# Fitting a minibinder to tRNA 2-thiouridine synthesizing protein B

The site on tRNA 2-thiouridine synthesizing protein B from Paraferrimonas haliotis posed a mixed chemical problem. An exposed strand and nonpolar helix side chains lay beside an arginine, two amides and several acids. Covering such a surface means burying hydrocarbon while replacing the water that polar groups give up.

Target sequence: MILHRINTAHTESNGLDVCLTYLNDNDTLVLAQNAVVCACMPSLKQRLSGLSVKIMSDDLTARGLQHKLTIDAELIDDSQFVELCASHNKVITW

Starting 65-residue binder: GRRPKKATTFITPRPDGSSDASIGLFDADSRFVRMLPVMSANRPFTPEDLAEIERYERAVRALIQ

This is the structural model for those sequences.
């Protein structure tokens, strides 16, 4: 199991696109920093639906996006993120 | 296994330009318990990445008490 992390918005880089080509069924995707915007874009809803997506809650709140989510994904804090790291074999940032 | 009581962050830049960050866990006698990877990128870490890693070290320390 790999924990995939992206930290740029889809409009800033192809990090999400590349990540999705490598993401396996048991992997987790964490949206961090500017990447939390991806969870608020209707154009990305279909691609993200059905994936194990987690969103860094503090990054979402810092951008005023806590009420703009277009997907049903778990919001996590720093402690939950480190627990995910402990349960995955590798952590990759795109 | 031994109970972790201490945490230390290891940030490793590599010759190919990639970077890793792990939190090493140690018991009360400073013996190694495990390594917890928290970030790996095919590029250098940004200042925001480094601040995020620092937050993860604090979260780990709170969890191992």
């Amino acid at each position: 199991m790999i924990l995939h992390r992206i930290n740029t918005a889809h409009t800033e880089s192809n990090g999400l696109d590349v990540c999705l080509t490598y993401l396996n069924d048991n992997d987790t995707l964490v949206l961090a920093q500017n990447a939390v915007v991806c969870a608020c874009m209707p154009s990305l809803k279909q691609r993200l639906s059905g994936l194990s997506v987690k969103i860094m809650s503090d990054d979402l709140t810092a951008r005023g996006l806590q009420h703009k989510l277009t997907i049903d994904a778990e919001l996590i804090d720093d402690s939950q993120f480190v627990e995910l790291c402990a349960s995955h074999n590798k952590v990759i940032t795109w | 296994g031994r109970r972790p009581k201490k945490a230390t962050t290891f940030i490793t830049p590599r010759p190919d330009g990639s970077s890793d960050a792990s939190i090493g866990l140690f018991d009360a006698d400073s013996r190694f318990v495990r390594m917890l990877p928290v970030m790996s990128a095919n590029r250098p870490f940004t200042p925001e990445d480094l601040a995020e890693i620092e937050r993860y070290e604090r979260a780990v320390r709170a969890l191992i008490q």

All structures and binding effects here were computed, and would need confirming by experiment.

The starting binder met the target with its third strand, the following loop and its helix. Each step made substitutions in the binder and was compared with the baseline, the best design up to then.

## Asp20 to Glu

Asp20, in the second strand, had no steady contact with the target. Lengthening it to Glu left predicted affinity about the same, and the baseline stood. Glu20 found no partner either, although binder Ser40 gained a backbone hydrogen bond to target Thr93.

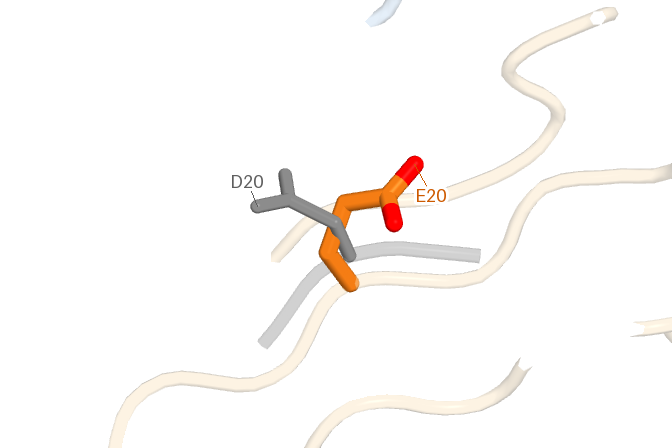
Asp20 to Glu, with the old side chain gray and the new one orange; target residues, blue in these close-ups, are too distant to appear. Throughout, dashed lines are the polar contacts of just the one model drawn; the discussion ignores those that don't recur across predictions.

## Glu52 to Tyr

On the helix, Glu52 formed a salt bridge with target Arg5 and a hydrogen bond to target Gln33. Tyr was predicted to weaken binding and was dropped. It held no steady contact, and binder Met39, Arg43 and Glu48 each lost an interaction. Removing the carboxylate from Arg5 probably unsettled the surrounding polar network.

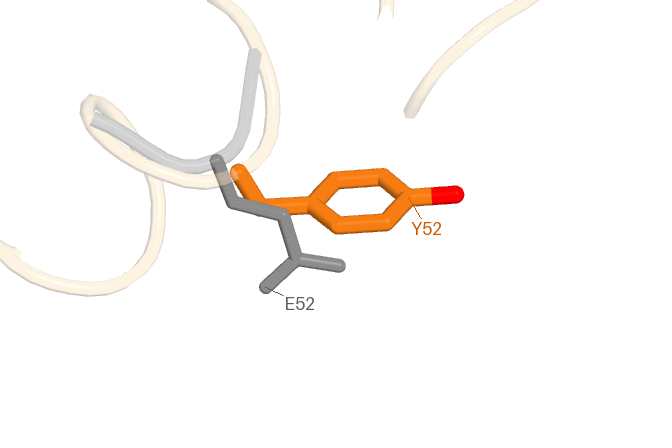
Glu52 to Tyr, with the old binder overlaid on the new pose and no target residue in range.

## Leu63 to Phe

Leu63, near the helix end, rested against target Ser79. With Phe there, the design was a poorer predicted binder, so Leu stayed. The ring made no lasting contact, perhaps because it fitted this spot less readily than a flexible aliphatic chain.

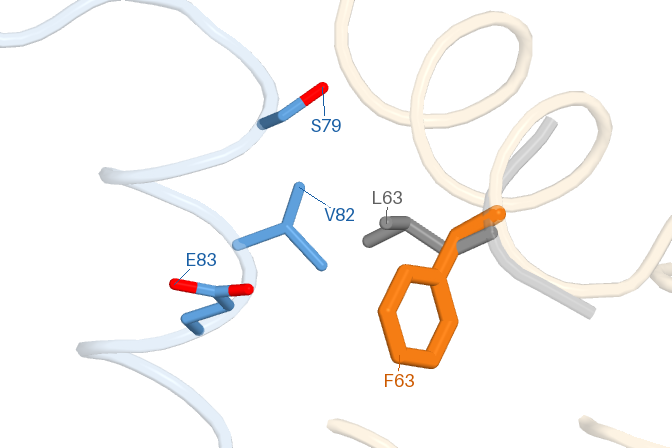
Leu63 to Phe beside target Ser79, Val82 and Glu83.

## Val38 to Ile, Glu48 to Ala, Tyr56 to Ala

Val38, in the third strand, touched target Cys85. Helix residue Glu48 met target Gln33 and paired with target Arg63, but lay near the like charge of target Asp59. Tyr56, further along, contacted target Met56, Asp78, Phe81 and Val82.

Predicted affinity hardly moved, and the baseline was kept. The binder docked differently, however, with none of the new residues engaged. The contacts did not explain the tie, which said little about their roles in the original pose.

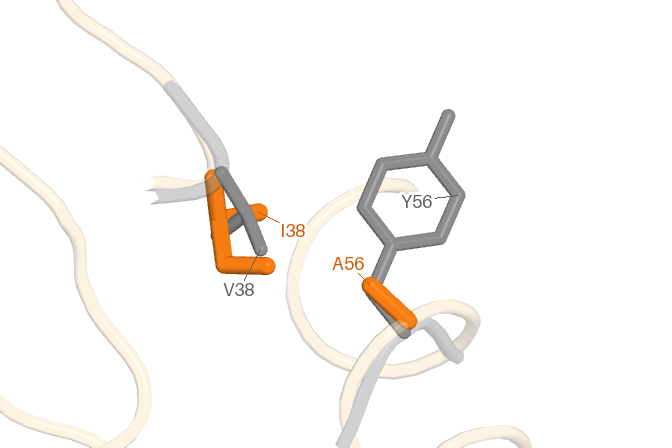
Tyr56 to Ala and Val38 to Ile, with the old binder superposed on the new pose and no target residue nearby.

## Met39 to Trp

Met39, in the third strand, lay against target Arg5. Trp was predicted to destabilize the complex and was discarded. The pose changed and Trp39 had no steady partner, suggesting that the indole was too bulky here.

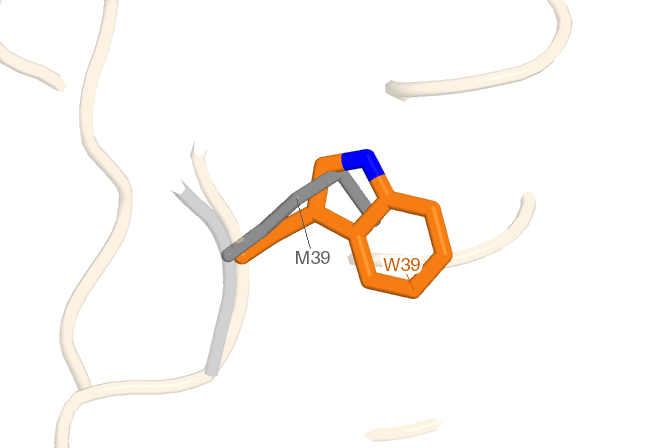
Met39 to Trp, with the old binder placed on the new pose and the target out of range.

## Met39 to Phe

A smaller ring next replaced the same methionine beside target Arg5. Predicted affinity decreased, leaving the baseline unchanged. Phe39 did contact target Arg5 and Thr93, but binder Asp49 lost its salt bridge to Arg5, and binder Arg43 its hydrogen bond to target Asn7. The added packing seemed to come at the expense of polar bonds.

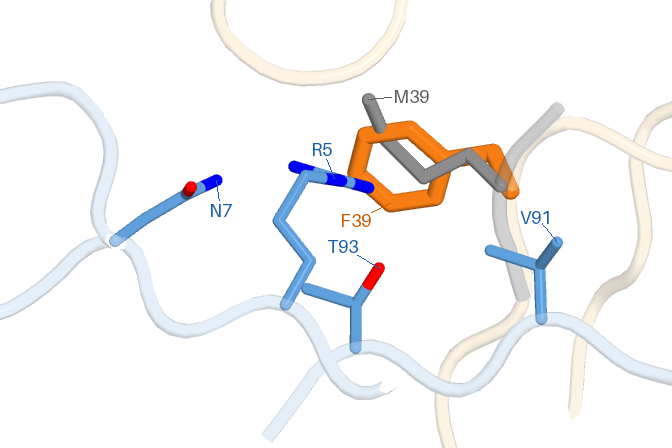
Met39 to Phe among target Arg5, Asn7, Val91 and Thr93.

## Asp20 to Glu, Met39 to Ala, Glu52 to Asp

This step changed the noncontacting Asp20 along with Met39, which touched target Arg5, and Glu52, which bonded to target Arg5 and Gln33. The combination was predicted to strengthen binding and became the baseline.

Asp52 kept both bonds, packed against both partners and added a hydrogen bond to target Asn7. Ala39 only grazed target Val91 and Thr93, while Glu20 remained free. Binder Ser40 gained a hydrogen bond to the target Val91 backbone, and binder Arg55 paired with target Asp59, though it also neared Arg5. Binder Arg43 lost Asn7, and binder Glu48 lost target Gln33 and Arg63. Shorter side chains may have let the surfaces settle closer, but no one substitution could be credited.

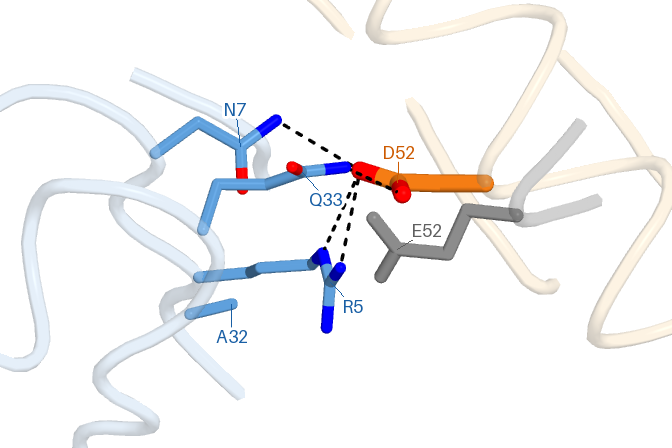
Glu52 to Asp with target Arg5, Asn7, Ala32 and Gln33.

## Arg34 to Leu, Ala39 to Glu, Leu63 to Tyr

In the third strand, Arg34 brushed target Ala86 and Ala39 brushed target Val91 and Thr93; on the helix, Leu63 met target Ser79. The variant was inferior by the score and was set aside. It bound in another pose, with all three replacements disengaged. Tyr63 echoed the earlier Phe result, though the blame could not be apportioned.

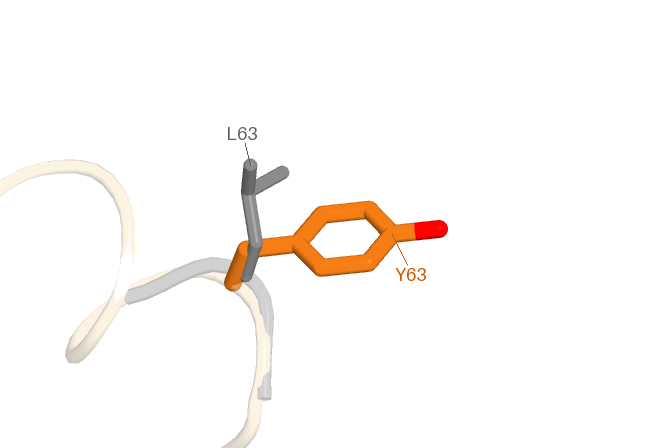
Leu63 to Tyr, with the old binder overlaid on the new pose and no target residue close enough to draw.

## Arg34 to Ile, Arg55 to Gln, Ala59 to Glu

Arg34 lightly touched target Ala86. On the helix, Arg55 formed salt bridges with target Asp59 and Asp78, and Ala59 sat against target Asp78 and Val82. Predicted affinity fell, so the baseline held. The binder moved, and none of the new residues kept a contact. Removing a positive charge and adding a negative one near target aspartates plausibly contributed.

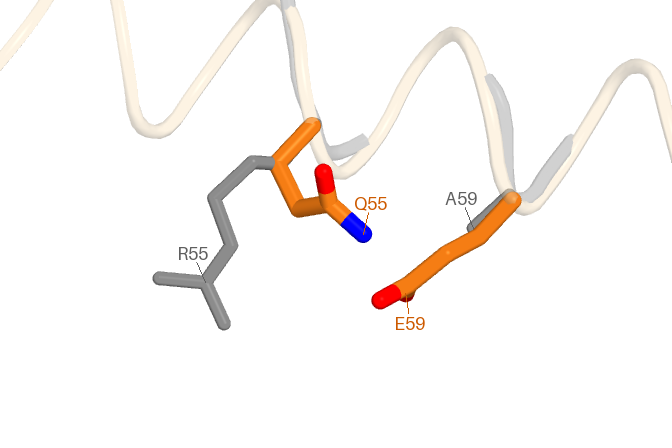
Arg55 to Gln and Ala59 to Glu, with the old binder aligned to the new pose and no target residue in view.

## Pro37 to Met, Tyr56 to His, Leu63 to Glu

Pro37, in the third strand, skimmed target Cys85, Asn89 and Val91. Tyr56 now hydrogen-bonded to target Arg5 and packed against Arg5, Phe81 and Val82, while Leu63 touched target Ser79. The result was a poorer predicted binder and went no further. All three positions lost contact in a different pose, possibly because His and Glu offered less nonpolar surface.

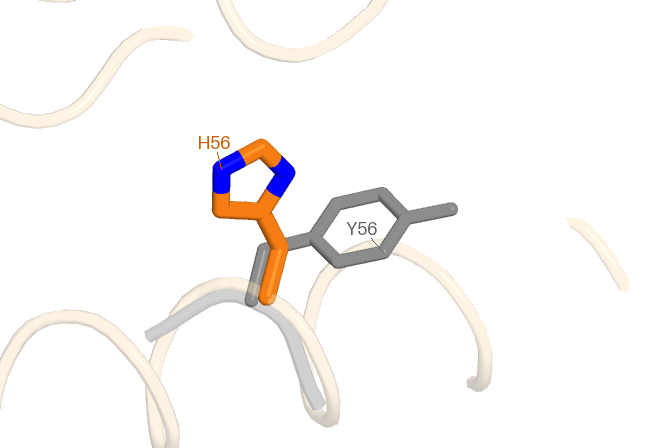
Tyr56 to His, with the old binder superposed on the new pose and no target residue in range.

## Leu36 to Val, Val38 to Gly, Tyr56 to Ile

Leu36, in the third strand, covered target Cys85 and Ala86, Val38 shared Cys85, and Tyr56 spanned target Arg5, Phe81 and Val82. Shrinking all three was predicted to weaken binding greatly, and the variant was rejected. No reliable pose emerged, so the cause was uncertain, but much nonpolar packing had been removed at once.

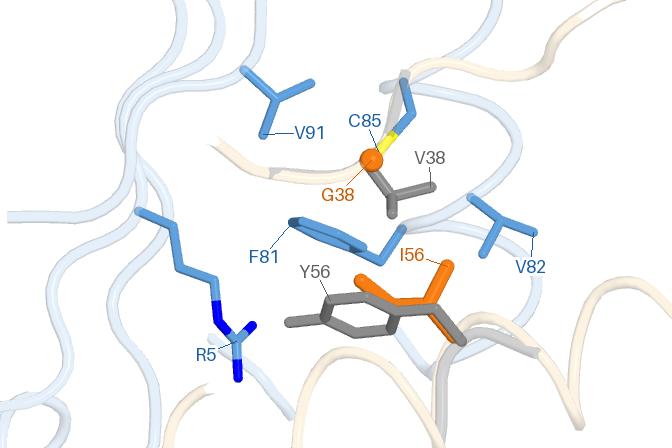
Tyr56 to Ile and Val38 to Gly, overlaid on the earlier pose near target Arg5, Phe81, Val82, Cys85 and Val91.

## Asp52 to Ala

Asp52 linked target Arg5, Asn7 and Gln33. With Ala alone substituted, predicted affinity decreased sharply, and Asp was retained. The binder could not be placed with confidence. Together with the Tyr result, this implied that the position needed a carboxylate to satisfy the arginine and its neighboring amides.

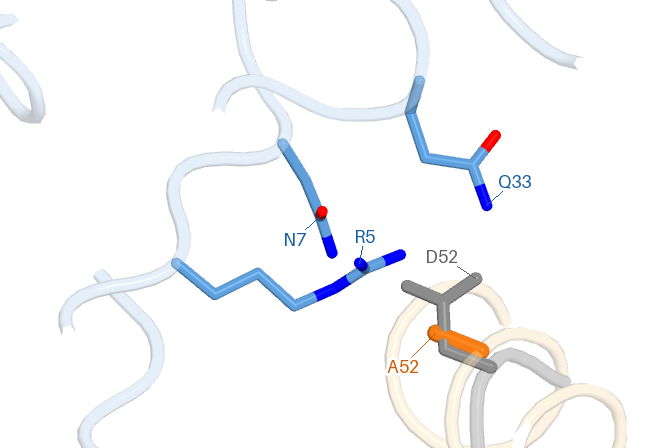
Asp52 to Ala, placed on the earlier pose beside target Arg5, Asn7 and Gln33.

## Val38 to Asp, Asp49 to Asn, Ala59 to Asn

Val38 touched target Cys85, helix residue Asp49 grazed target Asn7 and Thr93, and Ala59 met target Asp78 and Val82. The variant was about level by the score and did not replace the baseline. It adopted another pose with none of the three in steady contact, leaving the tie unexplained.

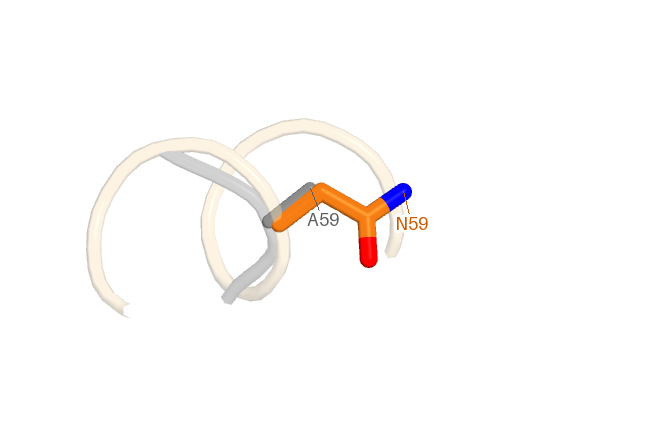
Ala59 to Asn, with the old binder overlaid on the new pose and no target residue nearby.

## Leu36 to Lys

Leu36 lay over target Cys85 and Ala86. Lys was predicted to destabilize the complex severely and was not kept. The binder relocated and Lys36 found no steady partner. That small nonpolar patch presumably offered nothing to repay the desolvation of a charge.

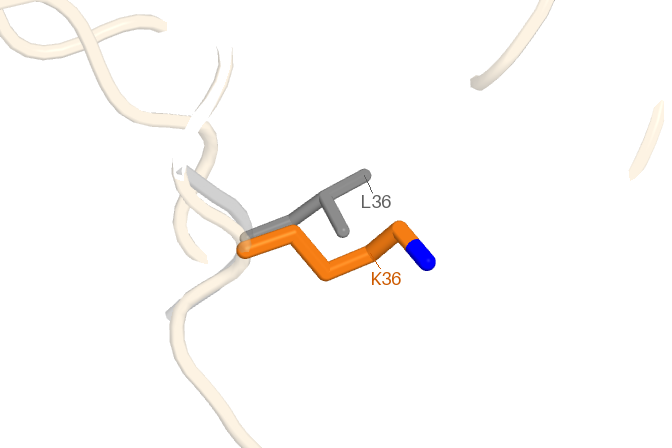
Leu36 to Lys, with the old binder aligned to the new pose and the target too distant to draw.

## Ile64 to Leu

Ile64, at the helix end, made no steady target contact. Predicted affinity increased with Leu, and this design became the baseline. Leu64 made no contact either, so the effect was apparently indirect, perhaps reflecting leucine's greater helix propensity. Binder Ser40 traded its bonds to target Val91 for another to Thr93, binder Ala41 reached Thr93, and binder Glu48 regained target Gln33. Binder Asp52 stopped packing against target Arg5.

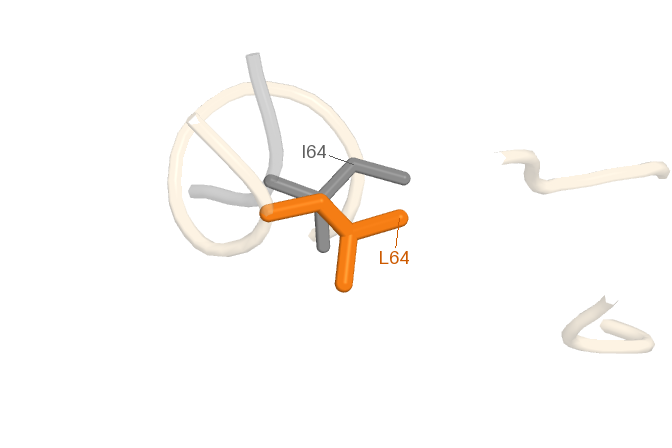
Ile64 to Leu, with no target residue close enough to show.

## Leu36 to Asp

An acid now replaced Leu36 over target Cys85 and Ala86. This was a far poorer predicted binder, and Leu stayed. The pose changed and Asp36 was left unpartnered. With both charges faring badly, lost hydrophobic contact was a likelier cause than the sign of the charge.

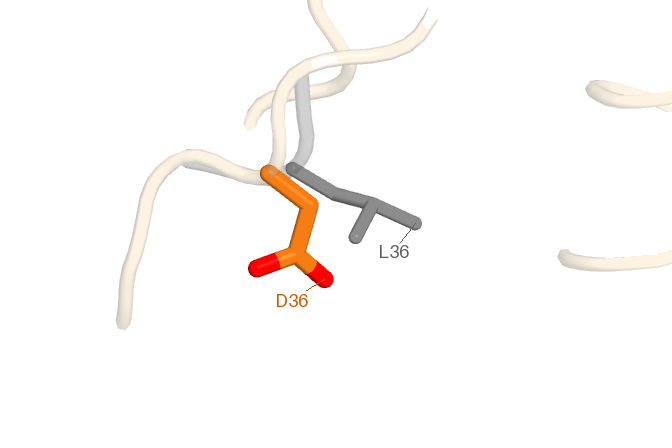
Leu36 to Asp, with the old binder placed on the new pose and no target residue in view.

## Glu48 to Ile

Glu48 touched target Gln33 and again paired with target Arg63, close to target Asp59. Ile was predicted to stabilize the complex and was carried forward.

Ile48 kept the Gln33 contact while giving up both the salt bridge and the like-charge pairing. Binder Ser40 recovered its bonds to target Val91, and binder Asp52 its packing against target Arg5. Binder Ser40's extra Thr93 bond was lost, as were Ala41's contact with Thr93 and Asp49's bond to Gln33. Uncharged packing was probably worth more than a salt bridge offset by repulsion; Ala had been tried only in a combination that changed the pose.

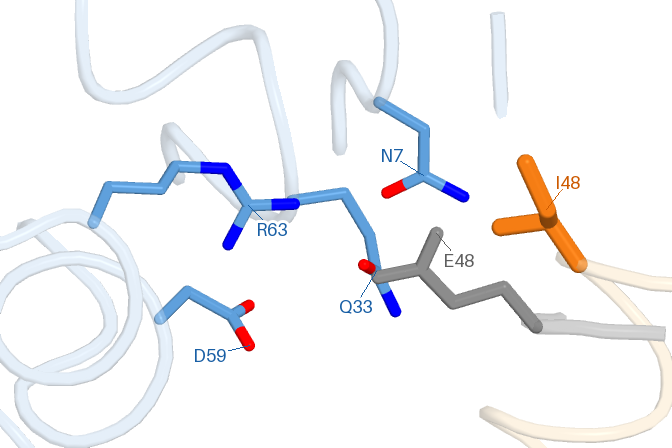
Glu48 to Ile near target Asn7, Gln33, Asp59 and Arg63.

## Leu36 to Phe, Val38 to Phe, Arg43 to Leu

Leu36 and Val38 flanked target Cys85, and loop residue Arg43 hydrogen-bonded to the target Trp94 backbone. The variant was far inferior by the score and was abandoned. The pose shifted, all three positions lost contact, and binder Ser40 lost its bonds to target Val91 and Thr93. Two rings may have pried the strands apart, though losing Arg43 could also have mattered.

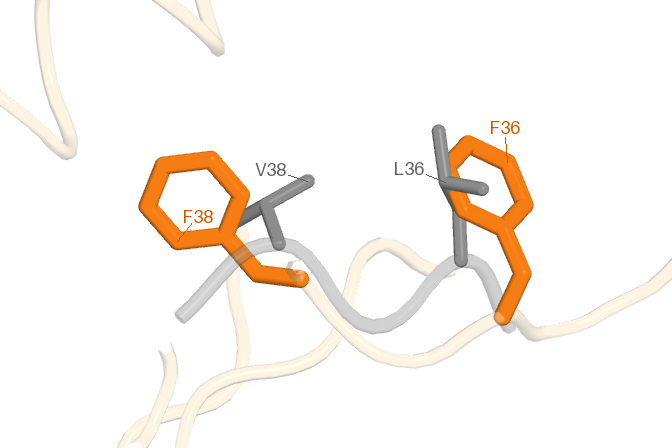
Leu36 to Phe and Val38 to Phe, with the old binder overlaid on the new pose and no target residue in range.

## Tyr56 to Arg

Tyr56 hydrogen-bonded to target Arg5 and lay against Arg5, Phe81 and Val82. Arg was predicted to weaken binding drastically, so the baseline stood. No dependable pose was found. A positive charge beside target Arg5, replacing a ring on a nonpolar surface, was the likely problem.

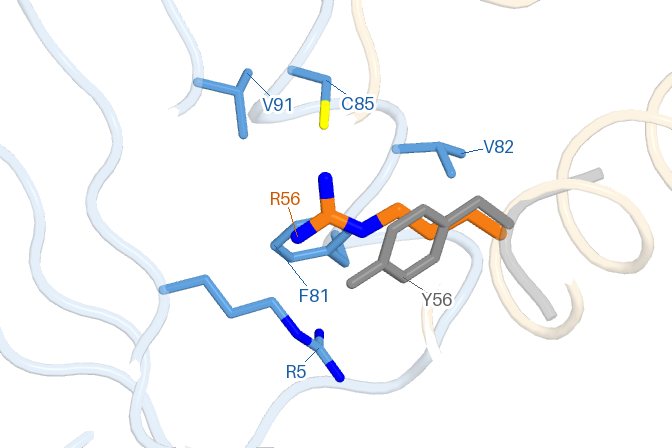
Tyr56 to Arg, overlaid on the earlier pose with target Arg5, Phe81, Val82, Cys85 and Val91.

## The resulting design and the target's preferences

The best design carried Asp20 to Glu, Met39 to Ala, Glu48 to Ile, Glu52 to Asp and Ile64 to Leu. It was a far better predicted binder than the start, with a confidently modelled interface.

Final sequence: GRRPKKATTFITPRPDGSSEASIGLFDADSRFVRMLPVASANRPFTPIDLADIERYERAVRALLQ

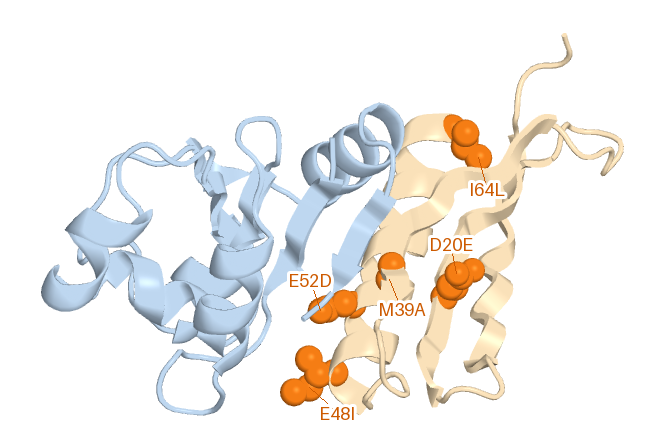
The whole final complex, with the target pale blue, the binder pale orange and the substituted side chains as orange spheres.

The predictions favored three binder anchors: aliphatic Leu36 over target Cys85 and Ala86, a carboxylate at 52 facing target Arg5, Asn7 and Gln33, and aromatic Tyr56 across target Arg5, Phe81 and Val82. Between the strands, binder Ser40 paired with the backbone of target Val91 and Thr93. The preferred design also had a small residue at 39, nonpolar Ile48 against target Gln33, Leu63 against target Ser79 and Leu64 at the helix end. Binder Arg55, facing target Asp59 and Asp78, and Val38, on target Cys85, were retained but never tested alone.

The predictions disfavored charge at binder position 36, aromatic rings at 39 or 63, loss of the acid at 52, and a positive charge at 56.